Interviewer: The target is a sulfurtransferase from Thermodesulfobacteriota: MISHYLELNGKRYLLSDNYQLLDLTSWDFQIRDYIARQLNLKLSDDHVKVIELIRRSYEQREKHPFVRVVTADMAREMGPEKGTMRYFYGLFPKGIHQAFQLAGLPMQGFCF

The starting binder is a nanobody: EVQLVESGGGLVQAGGSLRLSCVASGITLRDHNLAWYRQPPGNERDWVATIFDDFTIYADSVKGRFTVSRDNAKNTLYLQMNSLEPEDTATYYCWDDDTNIWGQGTLVTVSS

Modelled complex:
């Protein structure tokens, strides 16, 4: 794995060459927004809400939430019209792992 | 206990077709959110396609060429791949979001 440091406003972040955050304790809105730009994804308020839902879910359970858990949380906090698989994939067209990357969650299943 | 087993990978000429299968055991896939991912050699795992209920979503790079489907009676997820390109070379994984279970992967090599 190739990695590099990035500095934003005096804070350093360790990233992979595919823009995966490698020191998960450093996550904040600055690195979130930087990663979104690298992925050509413009974050709306709803993107930010879903990213925060995912982070809370991970912090509570120490495991990556399933998409159905995320959409259930979206329904509760954003309303049932937005708590759907269709709306989720509209926000994150590359799937749940795109959302995990933006949320600064650790990589799943890359170490076999 | 619970397993997903992919098959159908192999070597194919550019422009060719392959059909991948993912057979589940120990669980019933009916009503699950199911997906295909792929990992090109030396790269990160990328989302390919998702199926839930009657709805399917595809990555832009495969839209129009790949079709995801399932047969609930056979407890099997399928990926039909047409018009294959060398860039489609990867290990393909099925994933069940509801259980967070991955298959072992099946290698697809597309030669020019």
């Amino acid at each position: 794995m190739i990695s590099h440091y990035l500095e934003l406003n005096g804070k350093r972040y360790l990233l992979s060459d595919n823009y995966q955050l490698l020191d998960l304790t450093s996550w904040d809105f600055q690195i979130r927004d930087y990663i979104a730009r690298q992925l050509n994804l413009k974050l709306s308020d709803d993107h930010v809400k879903v990213i925060e839902l995912i982070r809370r879910s991970y912090e509570q359970r120490e495991k990556h939430p399933f998409v159905r858990v995320v959409t259930a949380d979206m329904a509760r906090e954003m309303g049932p019209e937005k708590g759907t698989m269709r709306y989720f994939y509209g926000l994150f067209p590359k799937g749940i792992h795109q959302a995990f990357q933006l949320a600064g969650l650790p990589m799943q299943g890359f170490c076999f | 206990e619970v397993q997903l087993v992919e098959s159908g990978g192999g070597l194919v000429q550019a422009g060719g077709s392959l059909r991948l299968s993912c057979v589940a055991s120990g669980i019933t896939l009916r009503d699950h959110n199911l997906a295909w991912y792929r990992q090109p050699p030396g790269n990160e795992r990328d989302w390919v396609a998702t199926i839930f209920d009657d709805f399917t979503i595809y990555a832009d790079s495969v839209k129009g060429r790949f079709t995801v489907s399932r047969d609930n009676a056979k407890n099997t997820l399928y990926l039909q791949m047409n018009s294959l390109e060398p860039e489609d070379t990867a290990t393909y994984y099925c994933w069940d979001d509801d259980t967070n279970i991955w298959g072992q992967g099946t290698l697809v090599t597309v030669s020019s």

With residues numbered sequentially along each chain, what does the site look like?

Designer: The target's helices contribute R68, M85, R86, Y89, I96, H97 and F100, and its loops add H64 to F66, P93 to G95, M107, Q108 and F110. Nothing here comes from an assay: every structure and every effect on binding is a model's prediction. The starting nanobody has no reliable placement on the target.

Interviewer: In the first round, is binding gained or reduced with F55Y?

Designer: Neither; predicted binding is about the same. The edit adds a hydroxyl to a CDR2 ring, but neither version docks convincingly, so there are no contacts to compare. The starting sequence remains the working design.

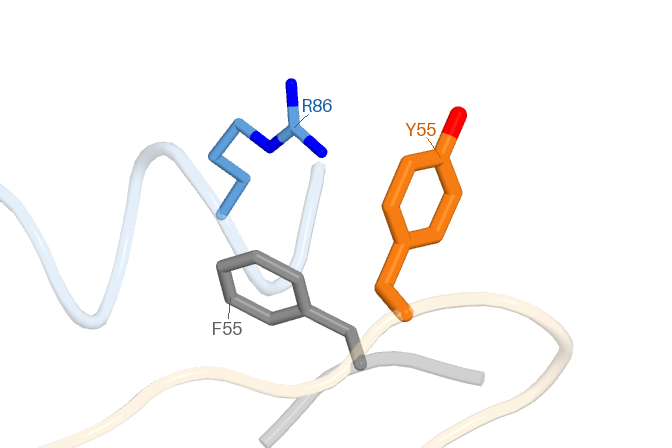
F55Y near target R86, with the old side chain in gray, the new one in orange and target residues in blue. The close-ups each come from a single predicted structure, whose polar contacts are dashed; a bond that most other predictions lack is treated as absent in the text.

Interviewer: Does D97F enhance binding to the target?

Designer: No, it reduces predicted binding. A small CDR3 acid becomes a bulky aromatic, and the binder still finds no dependable pose, so contacts cannot explain the drop. D97 stays.

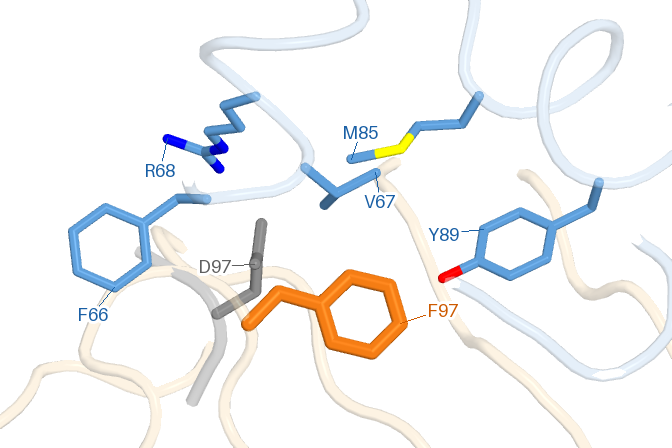
D97F with target F66, V67, R68, M85 and Y89.

Interviewer: Does N100M lose or gain affinity relative to the working design?

Designer: It gains a great deal of predicted affinity. With asparagine at this CDR3 position there is no settled pose. With methionine one emerges, and the new side chain lies against the target's H64, F66, F100 and F110. A flexible, nonpolar chain plausibly suits that aromatic cluster better than a short polar amide does. N100M enters the working design.

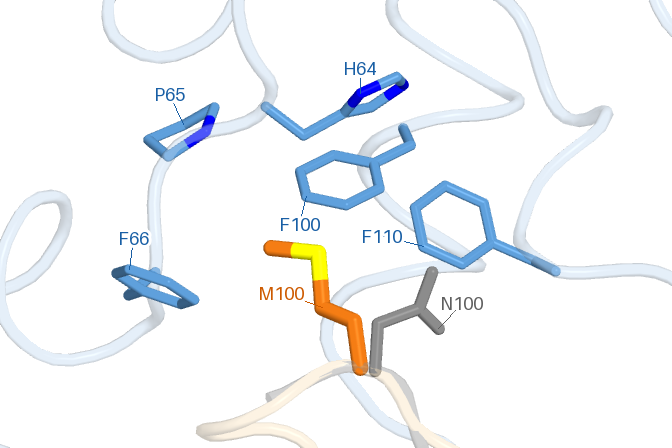
N100M, with the old binder overlaid on the new pose, beside target H64, P65, F66, F100 and F110.

Interviewer: Briefly: D97E and binding?

Designer: The model says it impairs it. The binder's D97 hydrogen-bonds to target Y89 and the backbone of I96, while touching V67, G95 and I96. Glutamate, one carbon longer, instead meets F66 and V67 and bonds to the V67 backbone. Binder Y37 picks up target F110 and binder W95 picks up I96, but M100 loses F110. The longer acid seems to fit less well, and we keep aspartate.

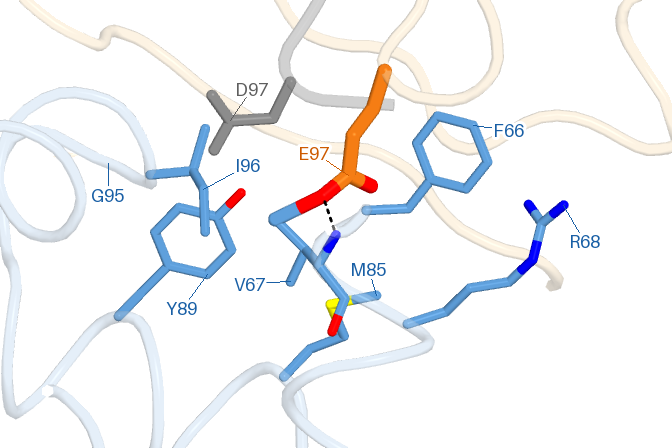
D97E among target F66, V67, R68, M85, Y89, G95 and I96.

Interviewer: Would D98Q outcompete the working design for the target?

Designer: No, it is predicted to lose by a wide margin. D98, in CDR3, forms a salt bridge with target R68. Glutamine is polar but uncharged, and with it the binder no longer docks reliably. That suggests the charge pairing helps hold the loop in place, so D98 remains.

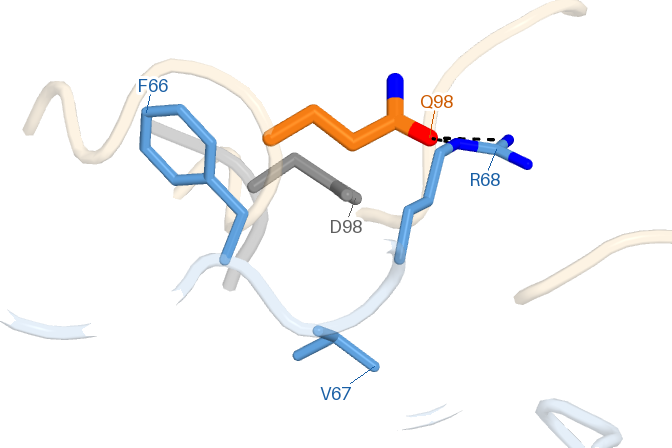
D98Q beside target F66, V67 and R68.

Interviewer: Is W95R a weaker or stronger partner for the target?

Designer: Much weaker, the model suggests. The binder's W95, at the base of CDR3, rests against target F110. Arginine replaces a broad aromatic face with a flexible, charged chain, probably a poor match for that nonpolar neighbor, and the pose becomes uncertain. The tryptophan stays.

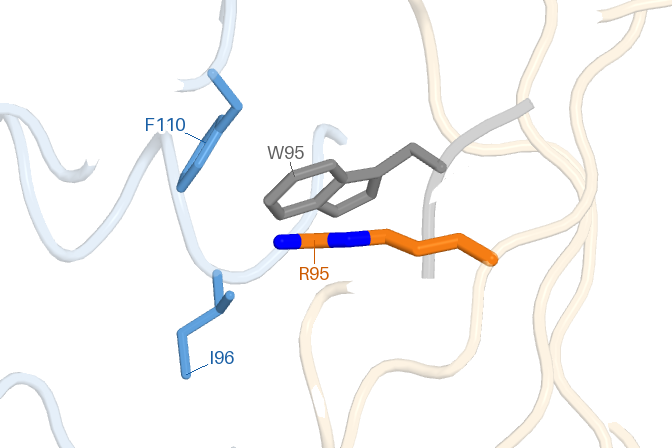
W95R near target I96 and F110.

Interviewer: Is binding gained or reduced with D98P?

Designer: Sharply reduced, in the prediction. Proline cannot make the salt bridge to target R68, and again no trustworthy pose remains. It may also distort the loop, but what it shares with glutamine is the missing negative charge. We keep D98.

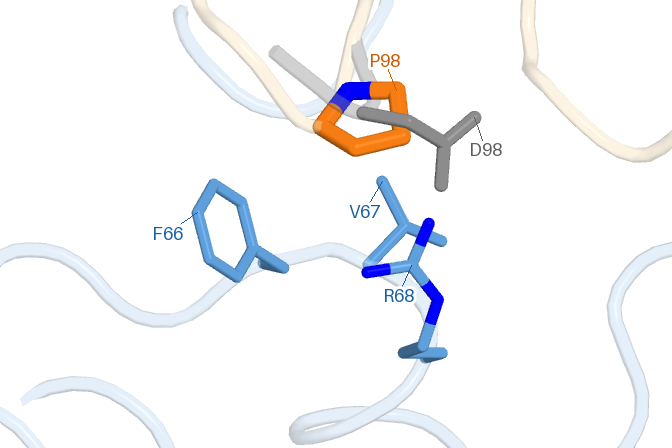
D98P, overlaid on the earlier pose, beside target F66, V67 and R68.

Interviewer: Does D31G+N33P enhance binding?

Designer: Yes, it enhances predicted binding. Both edits are in CDR1. Position 31 makes no consistent contact before or after, and proline at 33 touches target Y89 just as asparagine does. Elsewhere, binder D54 gains a salt bridge to target R86, F55 reaches M85, and Y37 trades target H97 for F110. Binder D97 loses V67, and M100 loses H64. A reshaped CDR1 may seat the neighboring loops better, though neither edit can be credited alone. Both join the working design.

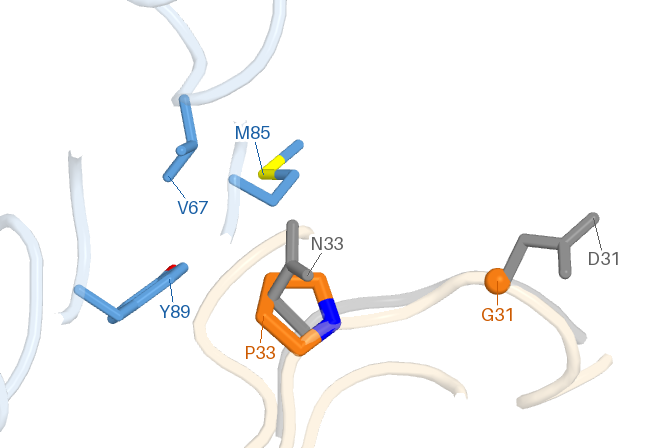
D31G+N33P with target V67, M85 and Y89.

Interviewer: Does F55Y+W95P lose or gain affinity?

Designer: It loses a lot of predicted affinity. In the working design, F55 lies along the target helix carrying M85, R86 and Y89, while W95 touches target G109 and F110. The variant has no secure pose. Removing the large ring at 95 is a reasonable suspect, given W95R, but the hydroxyl at 55 could contribute. Neither edit is kept.

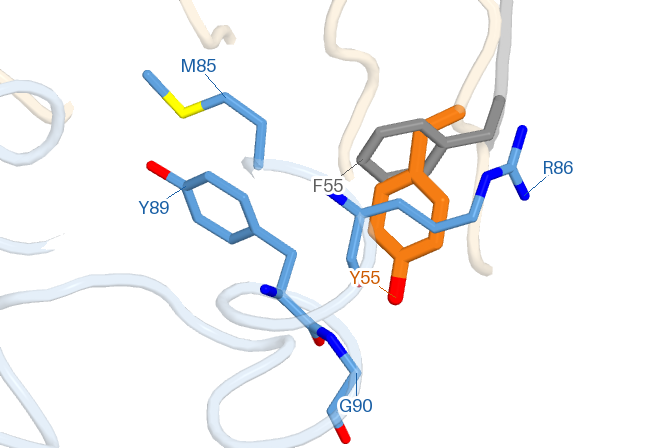
The F55Y edit, overlaid on the earlier pose, with target M85, R86, Y89 and G90.

Interviewer: Briefly: F55Y+D97F and binding?

Designer: It severely impairs modelled binding. F55 starts against the same helix, and binder D97 against target Y89, G95 and I96, but the variant has no convincing placement. Phenylalanine cannot supply the aspartate's hydrogen bonds to Y89 and the I96 backbone. That fits the earlier D97F result, although the tyrosine's share is unresolved. The working design is unchanged.

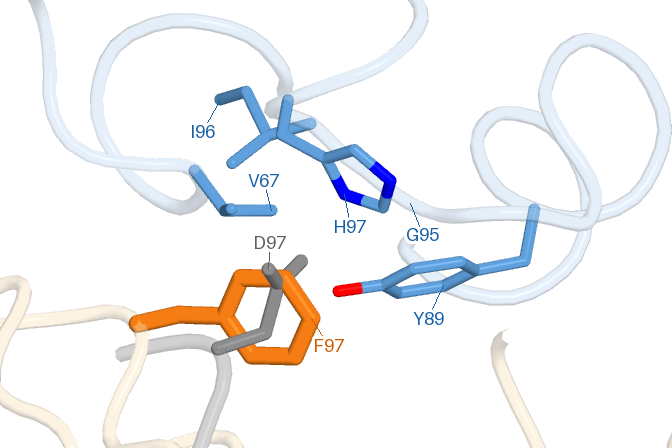
The D97F edit with target V67, Y89, G95, I96 and H97.

Interviewer: With the edited CDR1 in place, would D97E outcompete the working design?

Designer: No, the model expects it to lose. This time glutamate preserves the aspartate's contacts, including the hydrogen bonds to target Y89 and the I96 backbone. However, binder T50 loses its bond to the target's P93 backbone, Y37 loses F110, and F55 loses M85. New contacts form, such as binder P33 with M85 and E44 with N18. My inference is that the extra length has to be absorbed somewhere, locally or across the interface. D97 stays.

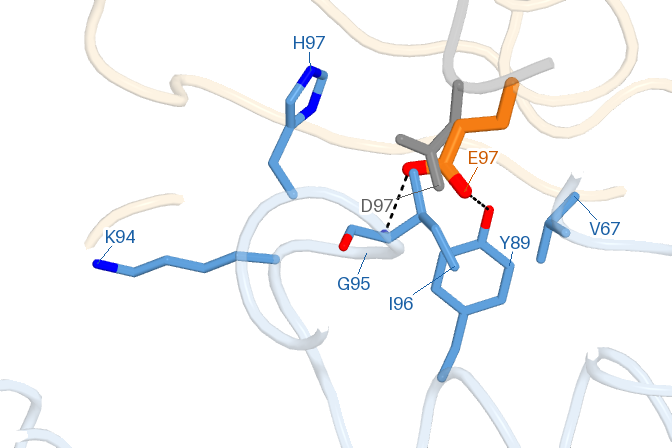
D97E among target V67, Y89, K94, G95, I96 and H97.

Interviewer: Is I57L a weaker or stronger partner?

Designer: Far weaker, by prediction. I57, in CDR2, sits against target Y89 and P93, whereas leucine only grazes Y89. Binder T50 also loses its bond to the P93 backbone and W95 loses G109, while Y37 moves from target F110 to H97. The two side chains are the same size but branch differently, so shape seems to matter here. We keep isoleucine.

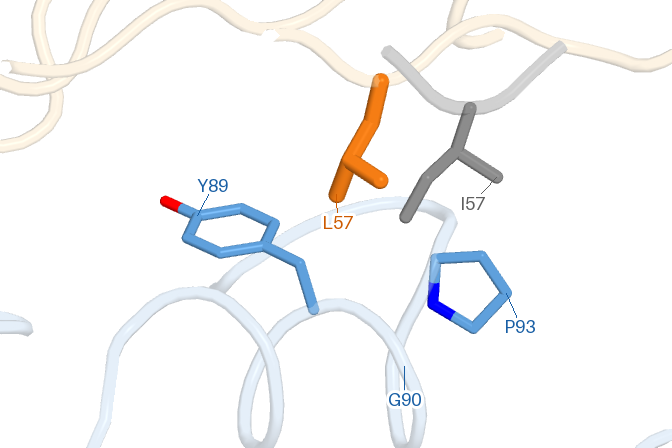
I57L beside target Y89, G90 and P93.

Interviewer: Is binding gained or reduced with P33Q+I57V?

Designer: Predicted binding is greatly reduced. Binder P33 and I57 both touch target Y89, and I57 also reaches P93. Glutamine removes proline's backbone constraint, valine shortens the side chain at 57, and the pose is no longer reliable. Either change could be responsible, and neither is carried forward.

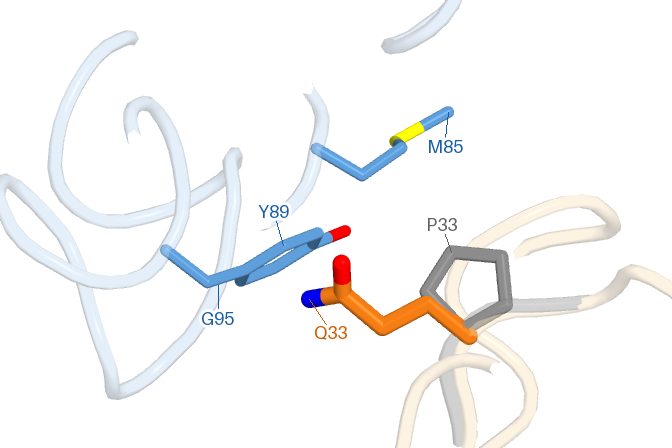
The P33Q edit, overlaid on the earlier pose, with target M85, Y89 and G95.

Interviewer: Does F55W enhance binding?

Designer: Yes, it strongly enhances predicted binding. Phenylalanine touches target M85, R86 and Y89, while tryptophan touches only Y89, and the whole pose shifts. Binder P33 gains M85. Binder Y37 gains target H97 and M107 but gives up F110 and a bond to the K94 backbone, and R45 loses F112. The larger ring may favor a better overall seating, though its own contacts don't explain the gain. F55W goes into the working design.

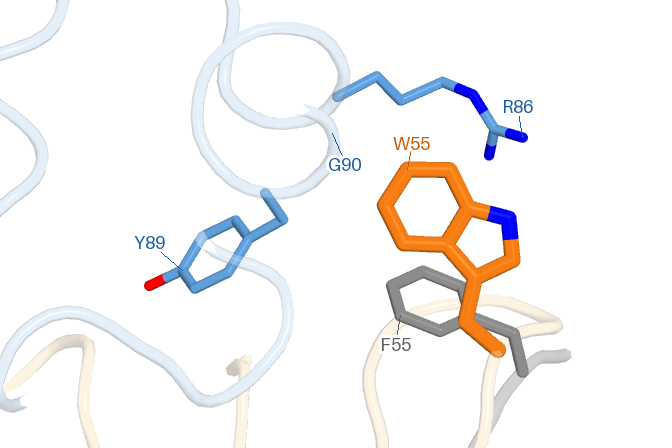
F55W, with the old binder overlaid on the new pose, near target R86, Y89 and G90.

Interviewer: Does T50S+F52W lose or gain affinity?

Designer: Neither, as far as the model can tell. Both positions are in CDR2. Serine keeps threonine's hydrogen bond to the target's K94 backbone but loses the packing against that residue. Tryptophan at 52 keeps M85 and Y89 and adds R86, while binder D54 loses its salt bridge to R86. These changes may offset each other, and the pair is not adopted.

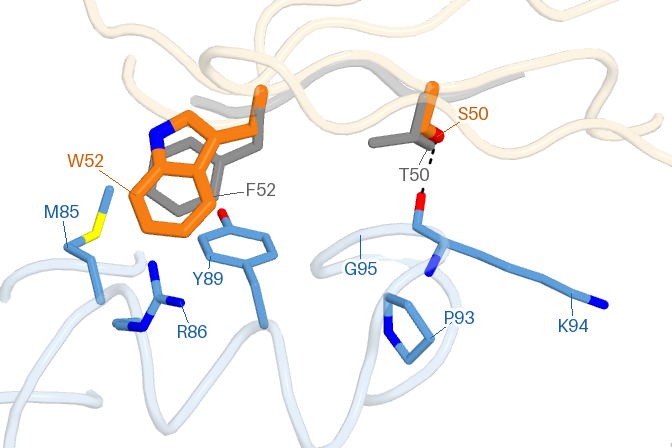
T50S+F52W with target M85, R86, Y89, P93, K94 and G95.

Interviewer: Briefly: D54E and binding?

Designer: No real effect is predicted. Either acid at this CDR2 position pairs with target R86, perhaps because a flexible arginine can accommodate both lengths. Binder W55 loses its contact with Y89 at no evident cost. The working design keeps D54.

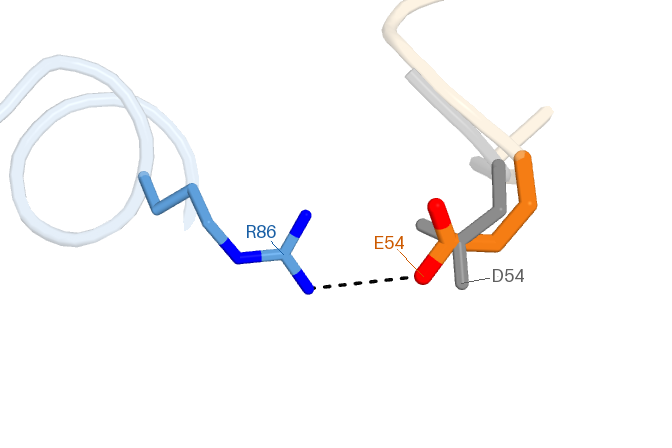
D54E beside target R86.

Interviewer: Would T50S+F52L outcompete the working design?

Designer: Plausibly not; they look evenly matched in the prediction. Serine retains both the backbone bond and the packing at target K94. Leucine keeps Y89 but lets go of M85. Binder D53 and D54 lose their salt bridges to R86, and W55 loses Y89, which suggests those contacts are individually less important than they look. Neither edit is kept.

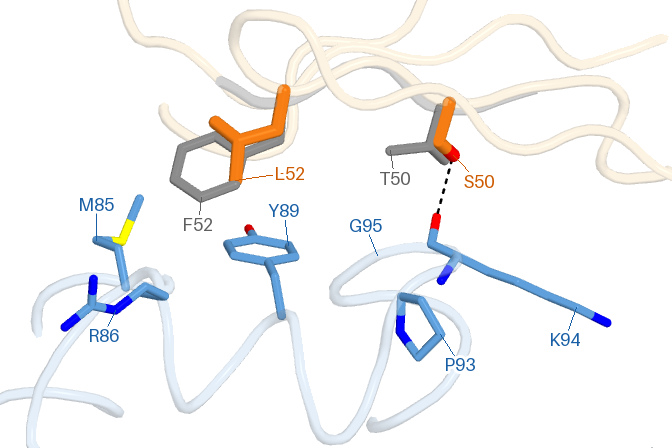
T50S+F52L with target M85, R86, Y89, P93, K94 and G95.

Interviewer: Which design comes out best overall?

Designer: The one carrying D31G+N33P+F55W+N100M. It has a confident modelled interface and is predicted to bind far better than the start.

Its sequence is: EVQLVESGGGLVQAGGSLRLSCVASGITLRGHPLAWYRQPPGNERDWVATIFDDWTIYADSVKGRFTVSRDNAKNTLYLQMNSLEPEDTATYYCWDDDTMIWGQGTLVTVSS

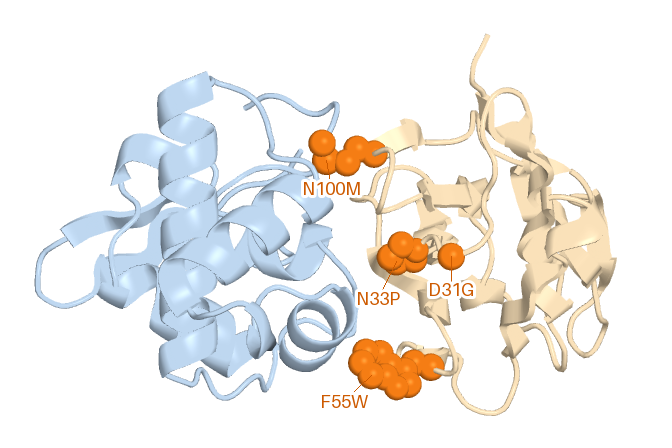
The final complex, with the target in pale blue, the binder in pale orange and side chains that differ from the start as orange spheres.

Interviewer: What does this target want from a binder?

Designer: In CDR3, the predictions favor methionine at 100 against the target patch around H64, F66 and F100. They also favor a short acid at 97 bonding to Y89 and the I96 backbone, a negative charge at 98 facing R68, and tryptophan at 95, which ends up against target H97 and Q108.

Around target M85, Y89 and P93, they favor proline at binder position 33, tested together with glycine at 31, plus tryptophan at 55 and isoleucine at 57. The framework contributes too, with Y37, R45 and W102 covering target H97, M107 and F110, and E44 and D46 bonding near N18, though no edit tests these.

There appears to be some freedom at the binder's other CDR2 positions: either acid at 54, and serine at 50 paired with tryptophan or leucine at 52. The predictions argue against lengthening D97 or making it aromatic, neutralizing D98, removing the ring at 95, and treating leucine as interchangeable with isoleucine at 57.